# Reading the interface of a helical minibinder

The starting design is a 93-residue minibinder that lays three helices against its target, a stress responsive alpha-beta barrel domain-containing protein from Sphingomonadaceae.

Target sequence: MTTTPLQAAHTAVACWKLNEDNTEAHAAELSGAIEAQIDIPGVVAVEHGPRIAAVDWEGPDKDFDYAMIVRFADLQSVRAYPSHPLHQQLIGTIFYVGDGEVRWYWLDC

Starting design: NKKKLSEEEEDEEIRELFRAMQEEIWEIAEEFGDEGKQLLYYNRDFQREFSKLLKEFRKEAKKSDNKEEVFEKYIKKIRKLMKKFTEEFKKKQ

Folding the sequences together gives this model.
Amino acid sequence: MTTTPLQAAHTAVACWKLNEDNTEAHAAELSGAIEAQIDIPGVVAVEHGPRIAAVDWEGPDKDFDYAMIVRFADLQSVRAYPSHPLHQQLIGTIFYVGDGEVRWYWLDC
Amino acid sequence: NKKKLSEEEEDEEIRELFRAMQEEIWEIAEEFGDEGKQLLYYNRDFQREFSKLLKEFRKEAKKSDNKEEVFEKYIKKIRKLMKKFTEEFKKKQ
Repeated sequence: MTTTPLQAAHTAVACWKLNEDNTEAHAAELSGAIEAQIDIPGVVAVEHGPRIAAVDWEGPDKDFDYAMIVRFADLQSVRAYPSHPLHQQLIGTIFYVGDGEVRWYWLDC
Repeated sequence: NKKKLSEEEEDEEIRELFRAMQEEIWEIAEEFGDEGKQLLYYNRDFQREFSKLLKEFRKEAKKSDNKEEVFEKYIKKIRKLMKKFTEEFKKKQ
């Protein structure tokens, strides 16, 4: 017997700019805050990383420095996500180490 | 005690002040309800002005002998900014 798998995955893709004067400690704090998103109920996966600098030809959007991908078990978890303290802490960290202009893309996958 | 803070120690002190500021900012946003959170998350014009204030706070706090005064100054500015944007939102309604 197996439990039914989660019916739909939902995904947030978020990207933002970083301050040029961030220290290694600032980068580590950001990474930790992003990775802590896994502890939010309904978050099932978290990935993140910097923009690929080698993608420098015309066409691709280069107006960001860093992004994260957060996957959710269900739509209820998506709806609860913005008010969770760990998410709020991440947003504050992004404002400290970056410009705070997070672009959000929400996906049915 | 006797010694001037190192650059690393001062950066950490300012980061801790900002962490305290983050907690207060979320309390301020709660005073404005869901719209306060919407400003922080999605309103581009608000985010640009807010980010400018935080950068100014970071610079001013680094130079100040009275970092608590700088903290309170910027909390007031942030509260005014949120009030301004929520009032503009209501006028569009």

Binder helix 1 runs along target Q88, I91, G92 and Y96, with its R15 and R19 forming salt bridges to target E29. Helix 2 meets target P82, H87, I91 and W104. Helix 3 covers target F95 and reaches D21, Y96, E101 and R103.

All structures here are computer models, and the binding effects are predicted from them, not measured. Every change is made in the binder, on the running best, which at first is the starting design.

## 1. R58T

Binder R58, in helix 3, forms a salt bridge with target D21, rests against target Y96 and hydrogen-bonds to its backbone. Might the R58T mutant be expected to bind more poorly?

No; binding should be similar, and the starting design stays. Threonine makes no lasting contact, while binder S51 now meets target F95. The arginine's contacts appear dispensable in this setting.

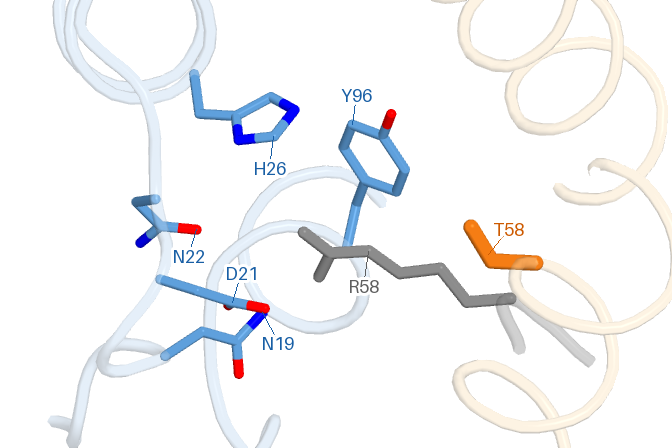
R58T, with the old side chain in gray, the new one in orange, and target N19, D21, N22, H26 and Y96 in blue. Dashes in these pictures mark polar contacts in a single prediction; the discussion ignores those that don't recur across predictions.

## 2. F18L

Binder F18, in helix 1, lies against target Y96. What would you predict F18L does to target engagement?

It probably weakens it, so the change is dropped. Leucine still touches Y96, but the binder shifts. Its Y42 and K55 reach target W106 and D99, respectively, while its W26 loses contact with target I91 and its hydrogen bond to target Q88. The phenyl ring may help seat helix 1.

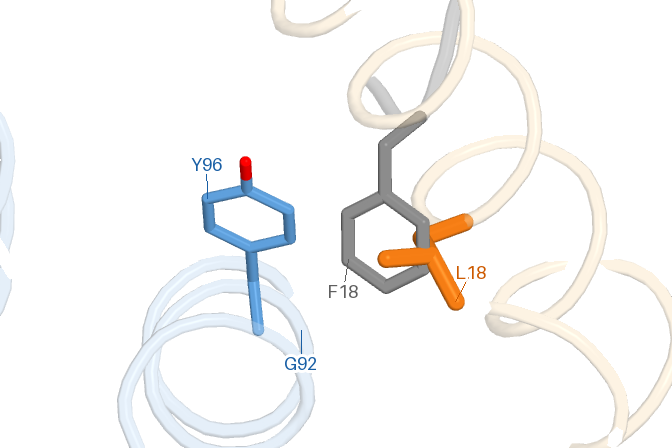
F18L beside target G92 and Y96.

## 3. R15K

Binder R15, in helix 1, pairs with target E29 and leans on target Y96. Is R15K an improvement over the running best?

No, it is predicted to be on par and is not kept. Lysine preserves both interactions. The binder shifts, and its D11 gains hydrogen bonds to target H26 and Y96, perhaps offsetting those that binder W26 and Y41 lose.

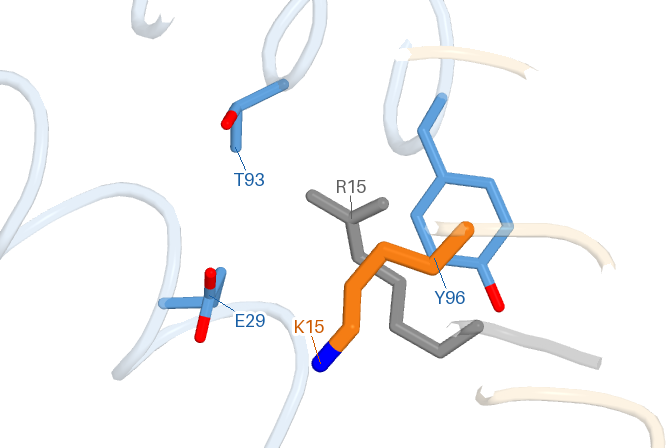
R15K beside target E29, T93 and Y96.

## 4. R15K+R58D

Binder R15 and R58 both touch target Y96 and pair with target E29 and D21, respectively. Would you expect R15K+R58D to improve on the running best?

No, it is a predicted step backward and is dropped. The mutant cannot be placed reliably on the target. Since R15K alone and threonine at 58 are each tolerated, aspartate may be repelled by target D21, or losing both arginines may be too costly.

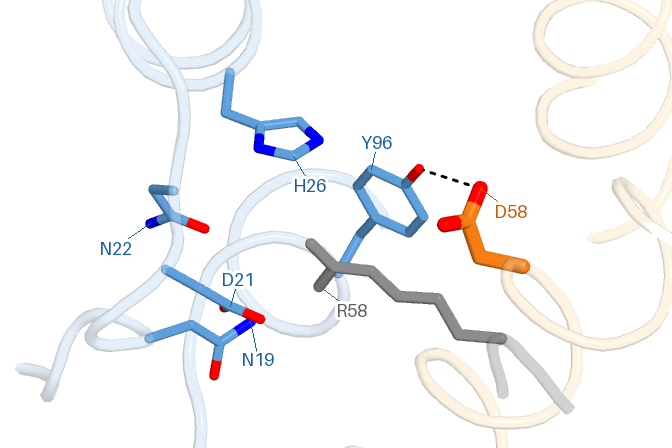
The R58D change near target N19, D21, N22, H26 and Y96.

## 5. D11E

Binder D11, in helix 1, only grazes target Y96. In what direction, if any, would D11E move binding?

Predicted binding stays put, and D11 remains. The longer glutamate rests on target H26 and hydrogen-bonds to both it and Y96. Such bonds may gain little because they replace bonds to water.

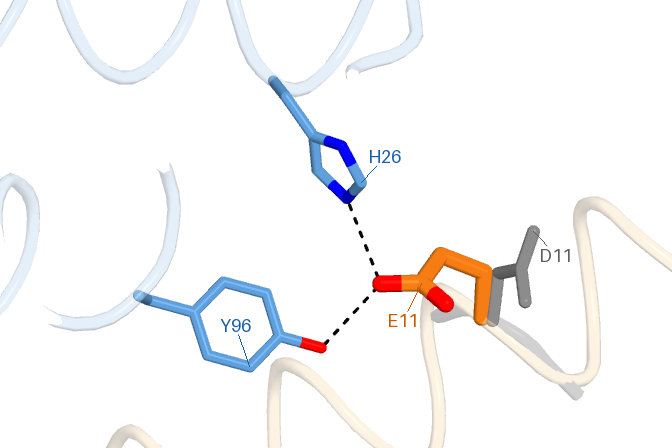
D11E beside target H26 and Y96.

## 6. R15K+F50L

Binder R15 contacts target E29 and Y96, while F50, in helix 3, sits against target F95. Might R15K+F50L bind more poorly?

Yes, poorer binding is expected, and the pair is dropped. No trustworthy arrangement of the complex emerges, so contacts cannot explain the loss. R15K alone is neutral, but this mutant cannot separate an effect of F50L from an effect of the combination.

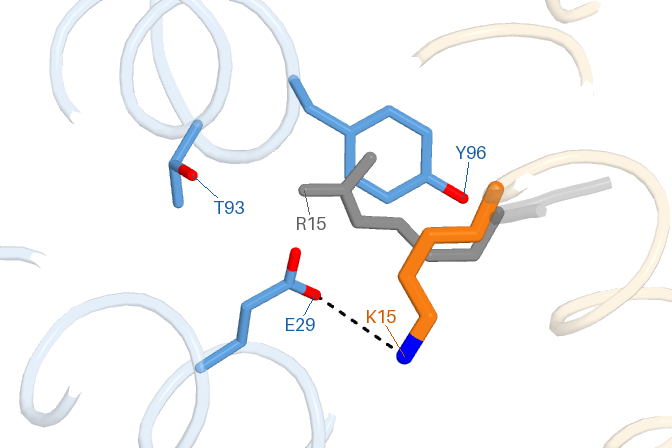
The R15K change near target E29, T93 and Y96.

## 7. W26N

Binder W26, in helix 1, covers target Q88 and I91 and hydrogen-bonds to the Q88 backbone. What consequence would W26N have for engagement?

Probably none, and W26 stays. Asparagine only brushes Q88, but binder Y41 now hydrogen-bonds to that residue, and binder Y42 meets target P82 and W106. Helix 2 may make up for the missing ring.

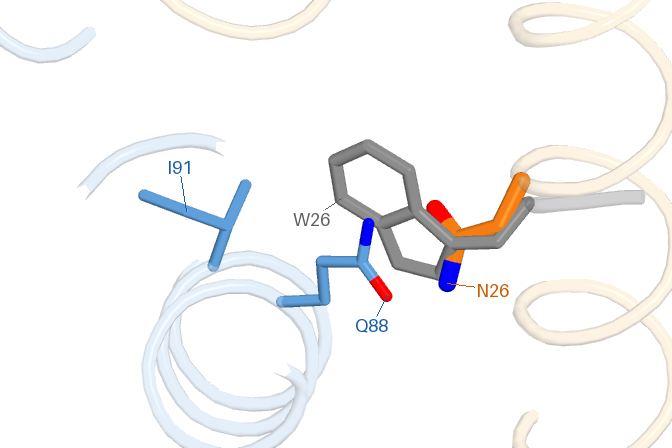
W26N beside target Q88 and I91.

## 8. I14E

Binder I14, in helix 1, has no consistent contact with the target. Does I14E improve on the running best?

No, predicted binding is level, so it is set aside. Glutamate touches and hydrogen-bonds to target H26, and binder L40 meets target F95. As with D11E, a bond to H26 seems to add little.

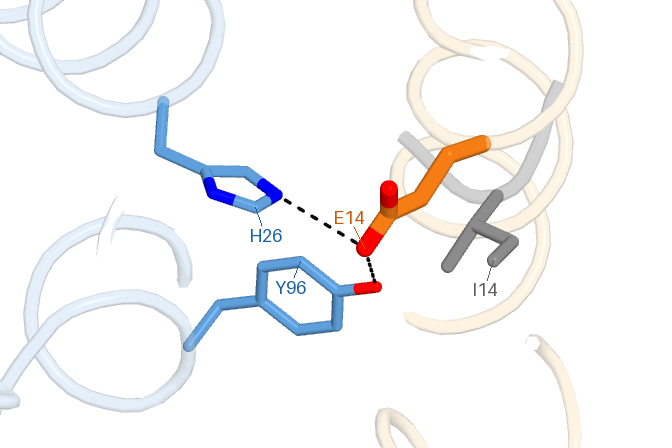
I14E near target H26 and Y96, with the old binder laid onto the new pose.

## 9. R44D

Binder R44, in helix 3, lies against target R103. Is R44D predicted to be an improvement?

No, it is roughly equal, and R44 stays. Although opposite in charge to R103, aspartate finds no steady partner. The binder shifts, gaining contacts with target H26 and Y96 while losing some with target P82, Q88 and I91, possibly an even trade.

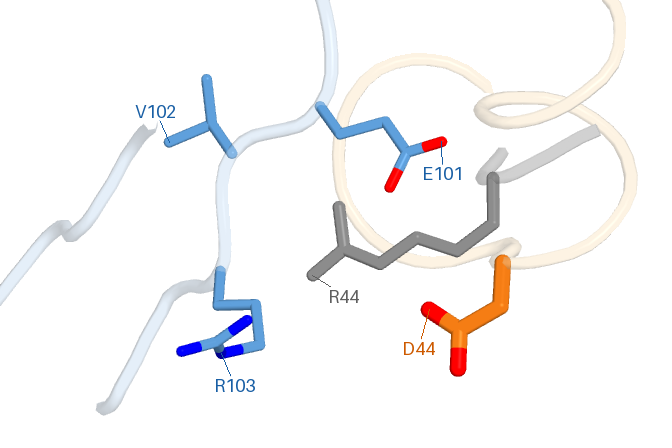
R44D near target E101, V102 and R103.

## 10. F18M

Binder F18 rests its ring on target Y96. Which way, if at all, would F18M move binding?

Sharply downward, by prediction, so F18 stays. The modelled mutant has no dependable position on the target. With leucine also falling short, this site seems to need the shape of an aromatic ring as well as hydrophobicity.

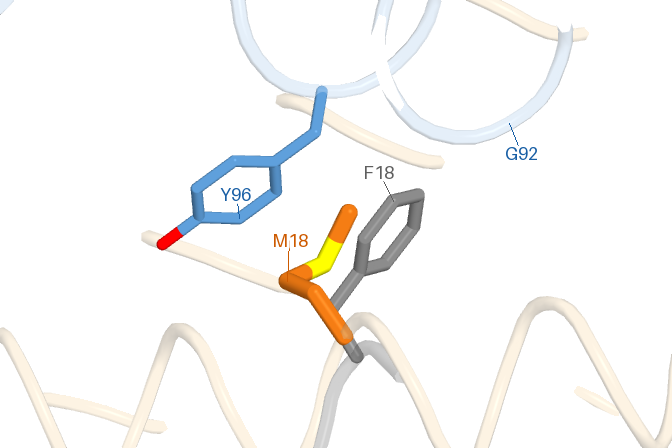
F18M near target G92 and Y96, with the mutant laid onto the earlier design's pose.

## 11. R48E

Binder R48, in helix 3, forms a salt bridge with target E101. Might R48E be expected to bind more poorly?

No; binding should be similar, and the change is not kept. Glutamate hardly reaches E101, and the binder shifts, gaining contacts with target H26 while loosening at target Q88 and I91. The salt bridge appears nonessential.

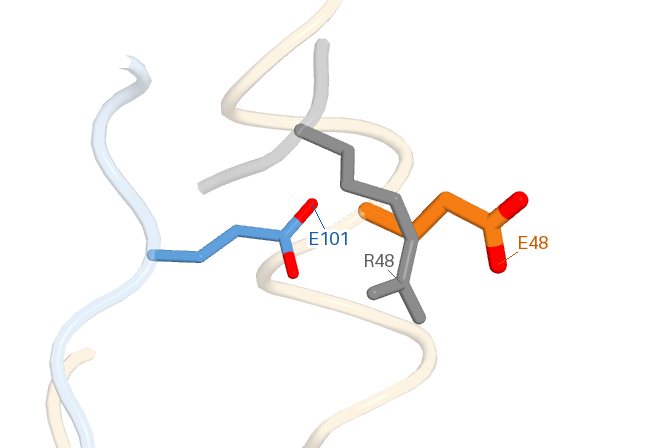
R48E beside target E101.

## 12. Q22F

Binder Q22, in helix 1, sits over target G92. What would you predict for engagement with Q22F?

It is probably stronger, and this mutant becomes the running best. Phenylalanine covers G92 and also reaches target F95, while binder D11 gains a hydrogen bond to target H26. Glycine's lack of a side chain likely leaves room on the target helix for a flat, nonpolar ring.

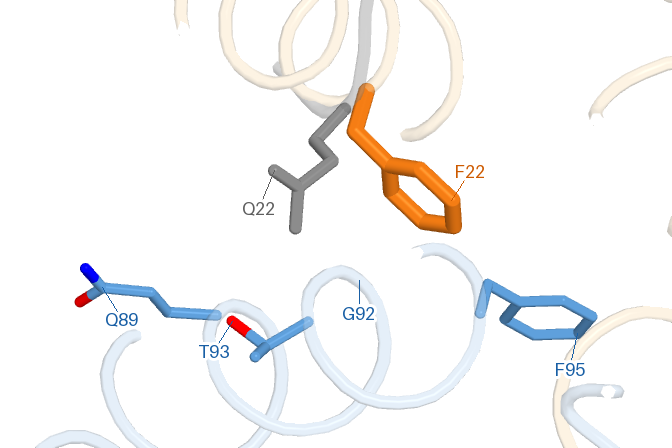
Q22F near target Q89, G92, T93 and F95.

## 13. F22H

Binder F22 now spans target G92 and F95. Is F22H an improvement over the running best?

No, it is predicted to be a large step backward, so F22 stays. Histidine touches the same residues, and polar contacts form elsewhere with target V102 and D21. However, binder F18 loses target F95, and binder W26 loses target I91 and its bond to target Q88. A polar ring may suit this patch poorly, without glutamine's flexibility to adapt.

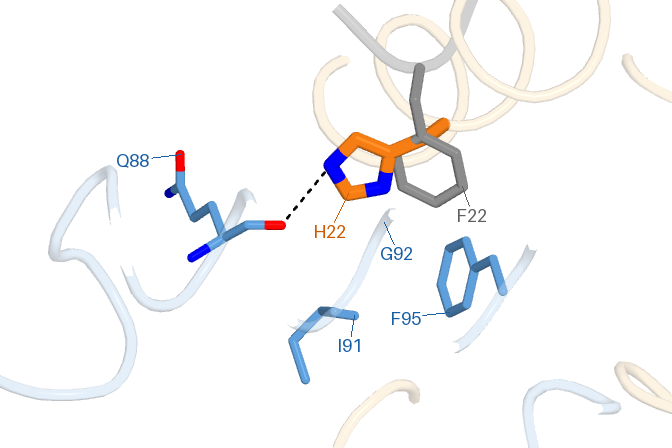
F22H near target Q88, I91, G92 and F95.

## 14. F50L

Binder F50 presses against target F95. Would you expect F50L to improve on the running best?

Yes, an improvement is predicted, and F50L is carried forward with Q22F. Leucine keeps the F95 contact, binder Q47 joins it there, and binder F22 reaches target I91. The smaller side chain may let its neighbors settle closer. The loss in mutant 6, which has K15 and Q22, therefore seems to depend on context.

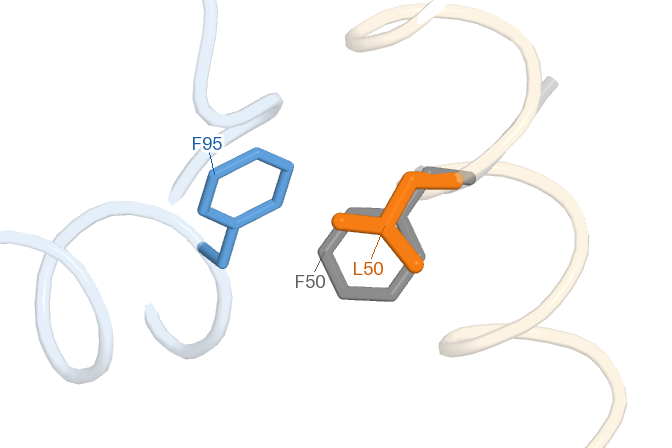
F50L beside target F95.

## 15. R15K

In the running best, binder R15 lies against target E29 and Y96, forming a salt bridge with E29. In what direction, if any, would R15K move binding now?

Downward, according to the prediction, so R15 stays. Lysine makes the same contacts, which leaves the loss unexplained. A change that is neutral in the starting design can carry a cost in another background.

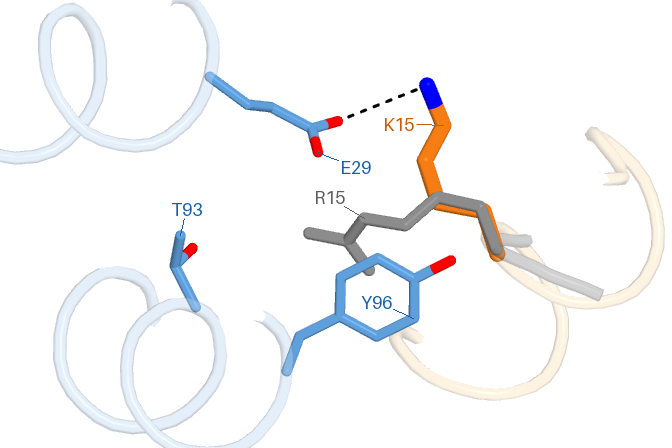
R15K with target E29, T93 and Y96.

## 16. K37Y+Y41L

In binder helix 2, K37 has no steady target partner, while Y41 touches target P82, H87 and I91 and hydrogen-bonds to the P82 backbone. Might K37Y+Y41L bind more poorly?

No; it is expected to bind better, and both changes join the running best. Y37 just skims target Q88, and L41 retains only target I91. Binder L40 gains contact with target F95, while binder S51 leaves target D99. Helix 2 may fit the hydrophobic patch more snugly, though neither change can be credited alone.

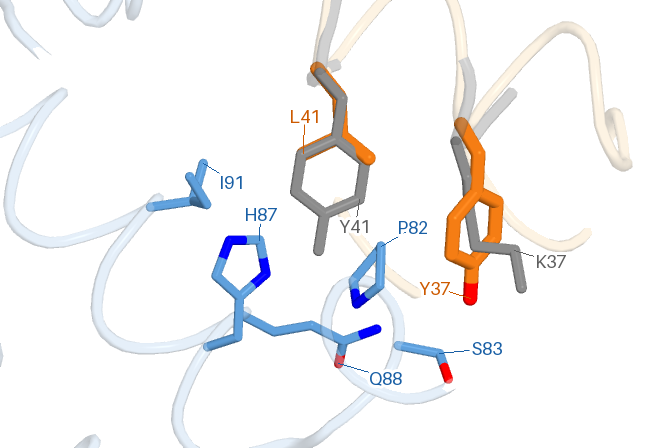
K37Y+Y41L near target P82, S83, H87, Q88 and I91.

## 17. L54F

Binder L54, in helix 3, touches target F95. What is the likely consequence of L54F?

Weaker engagement is predicted, and L54 stays. Phenylalanine still meets F95, but binder L40 and S51 lose it, and binder R15 loses a hydrogen bond to target T93. The larger ring probably crowds the site.

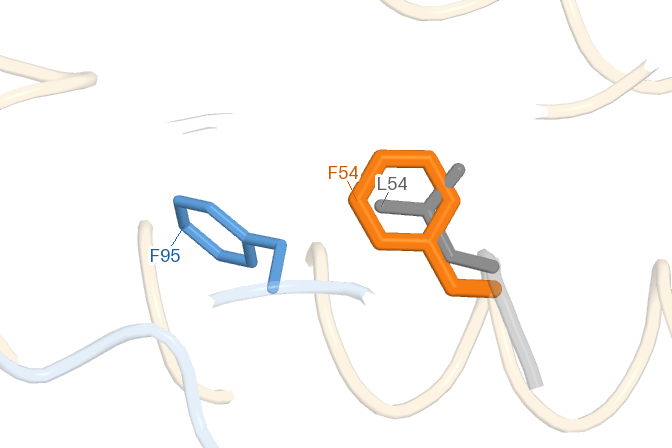
L54F beside target F95.

## 18. Y42K

Binder Y42, in helix 2, rests on target W104. Does Y42K improve on the running best?

No, predicted binding is far worse, and Y42 stays. Lysine makes no lasting contact, and binder L40 loses target F95, although binder S51 regains target D99. The pairing of aromatic rings may anchor helix 2.

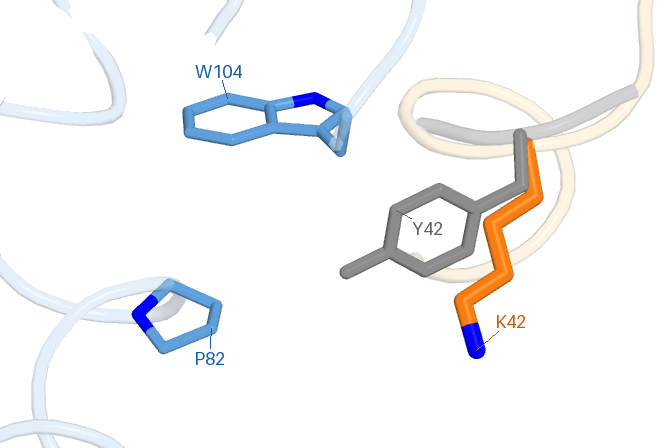
Y42K near target P82 and W104.

## The best design

The best design is mutant 16, carrying Q22F+K37Y+Y41L+F50L. It is predicted to bind far better than the starting design, with a confidently modelled interface.

Final sequence: NKKKLSEEEEDEEIRELFRAMFEEIWEIAEEFGDEGYQLLLYNRDFQRELSKLLKEFRKEAKKSDNKEEVFEKYIKKIRKLMKKFTEEFKKKQ

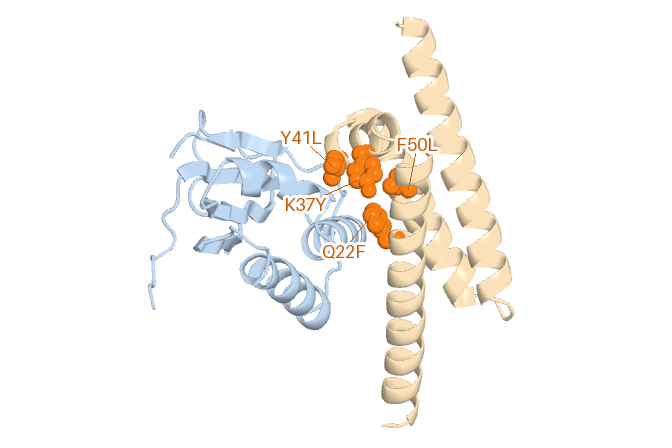
The final complex, with the target in pale blue, the binder in pale orange and side chains that differ from the start as orange spheres.

## What this target wants from a binder

The predictions favor well-fitted nonpolar cover over target I91, G92, F95 and Y96. They prefer phenylalanine at binder 18, against F95 and Y96, and at binder 22, over G92. Around target F95, they prefer leucine to phenylalanine at binder 50 and 54. Binder L41, against target I91, is favored together with Y37.

Beside this patch, the predictions favor tyrosine at binder 42 against target W104 and, in the improved interface, arginine at binder 15 against target E29. Extra hydrogen bonds to target H26 bring no evident gain by themselves, and binder 26, 44, 48 and 58 each tolerate the single change tried in the starting design.

The predictions argue against leucine or methionine at binder 18, histidine at 22, lysine at 42, extra bulk at 54, and R15K combined with R58D or F50L. Because effects depend on the background, a change is worth rechecking whenever the running best moves on.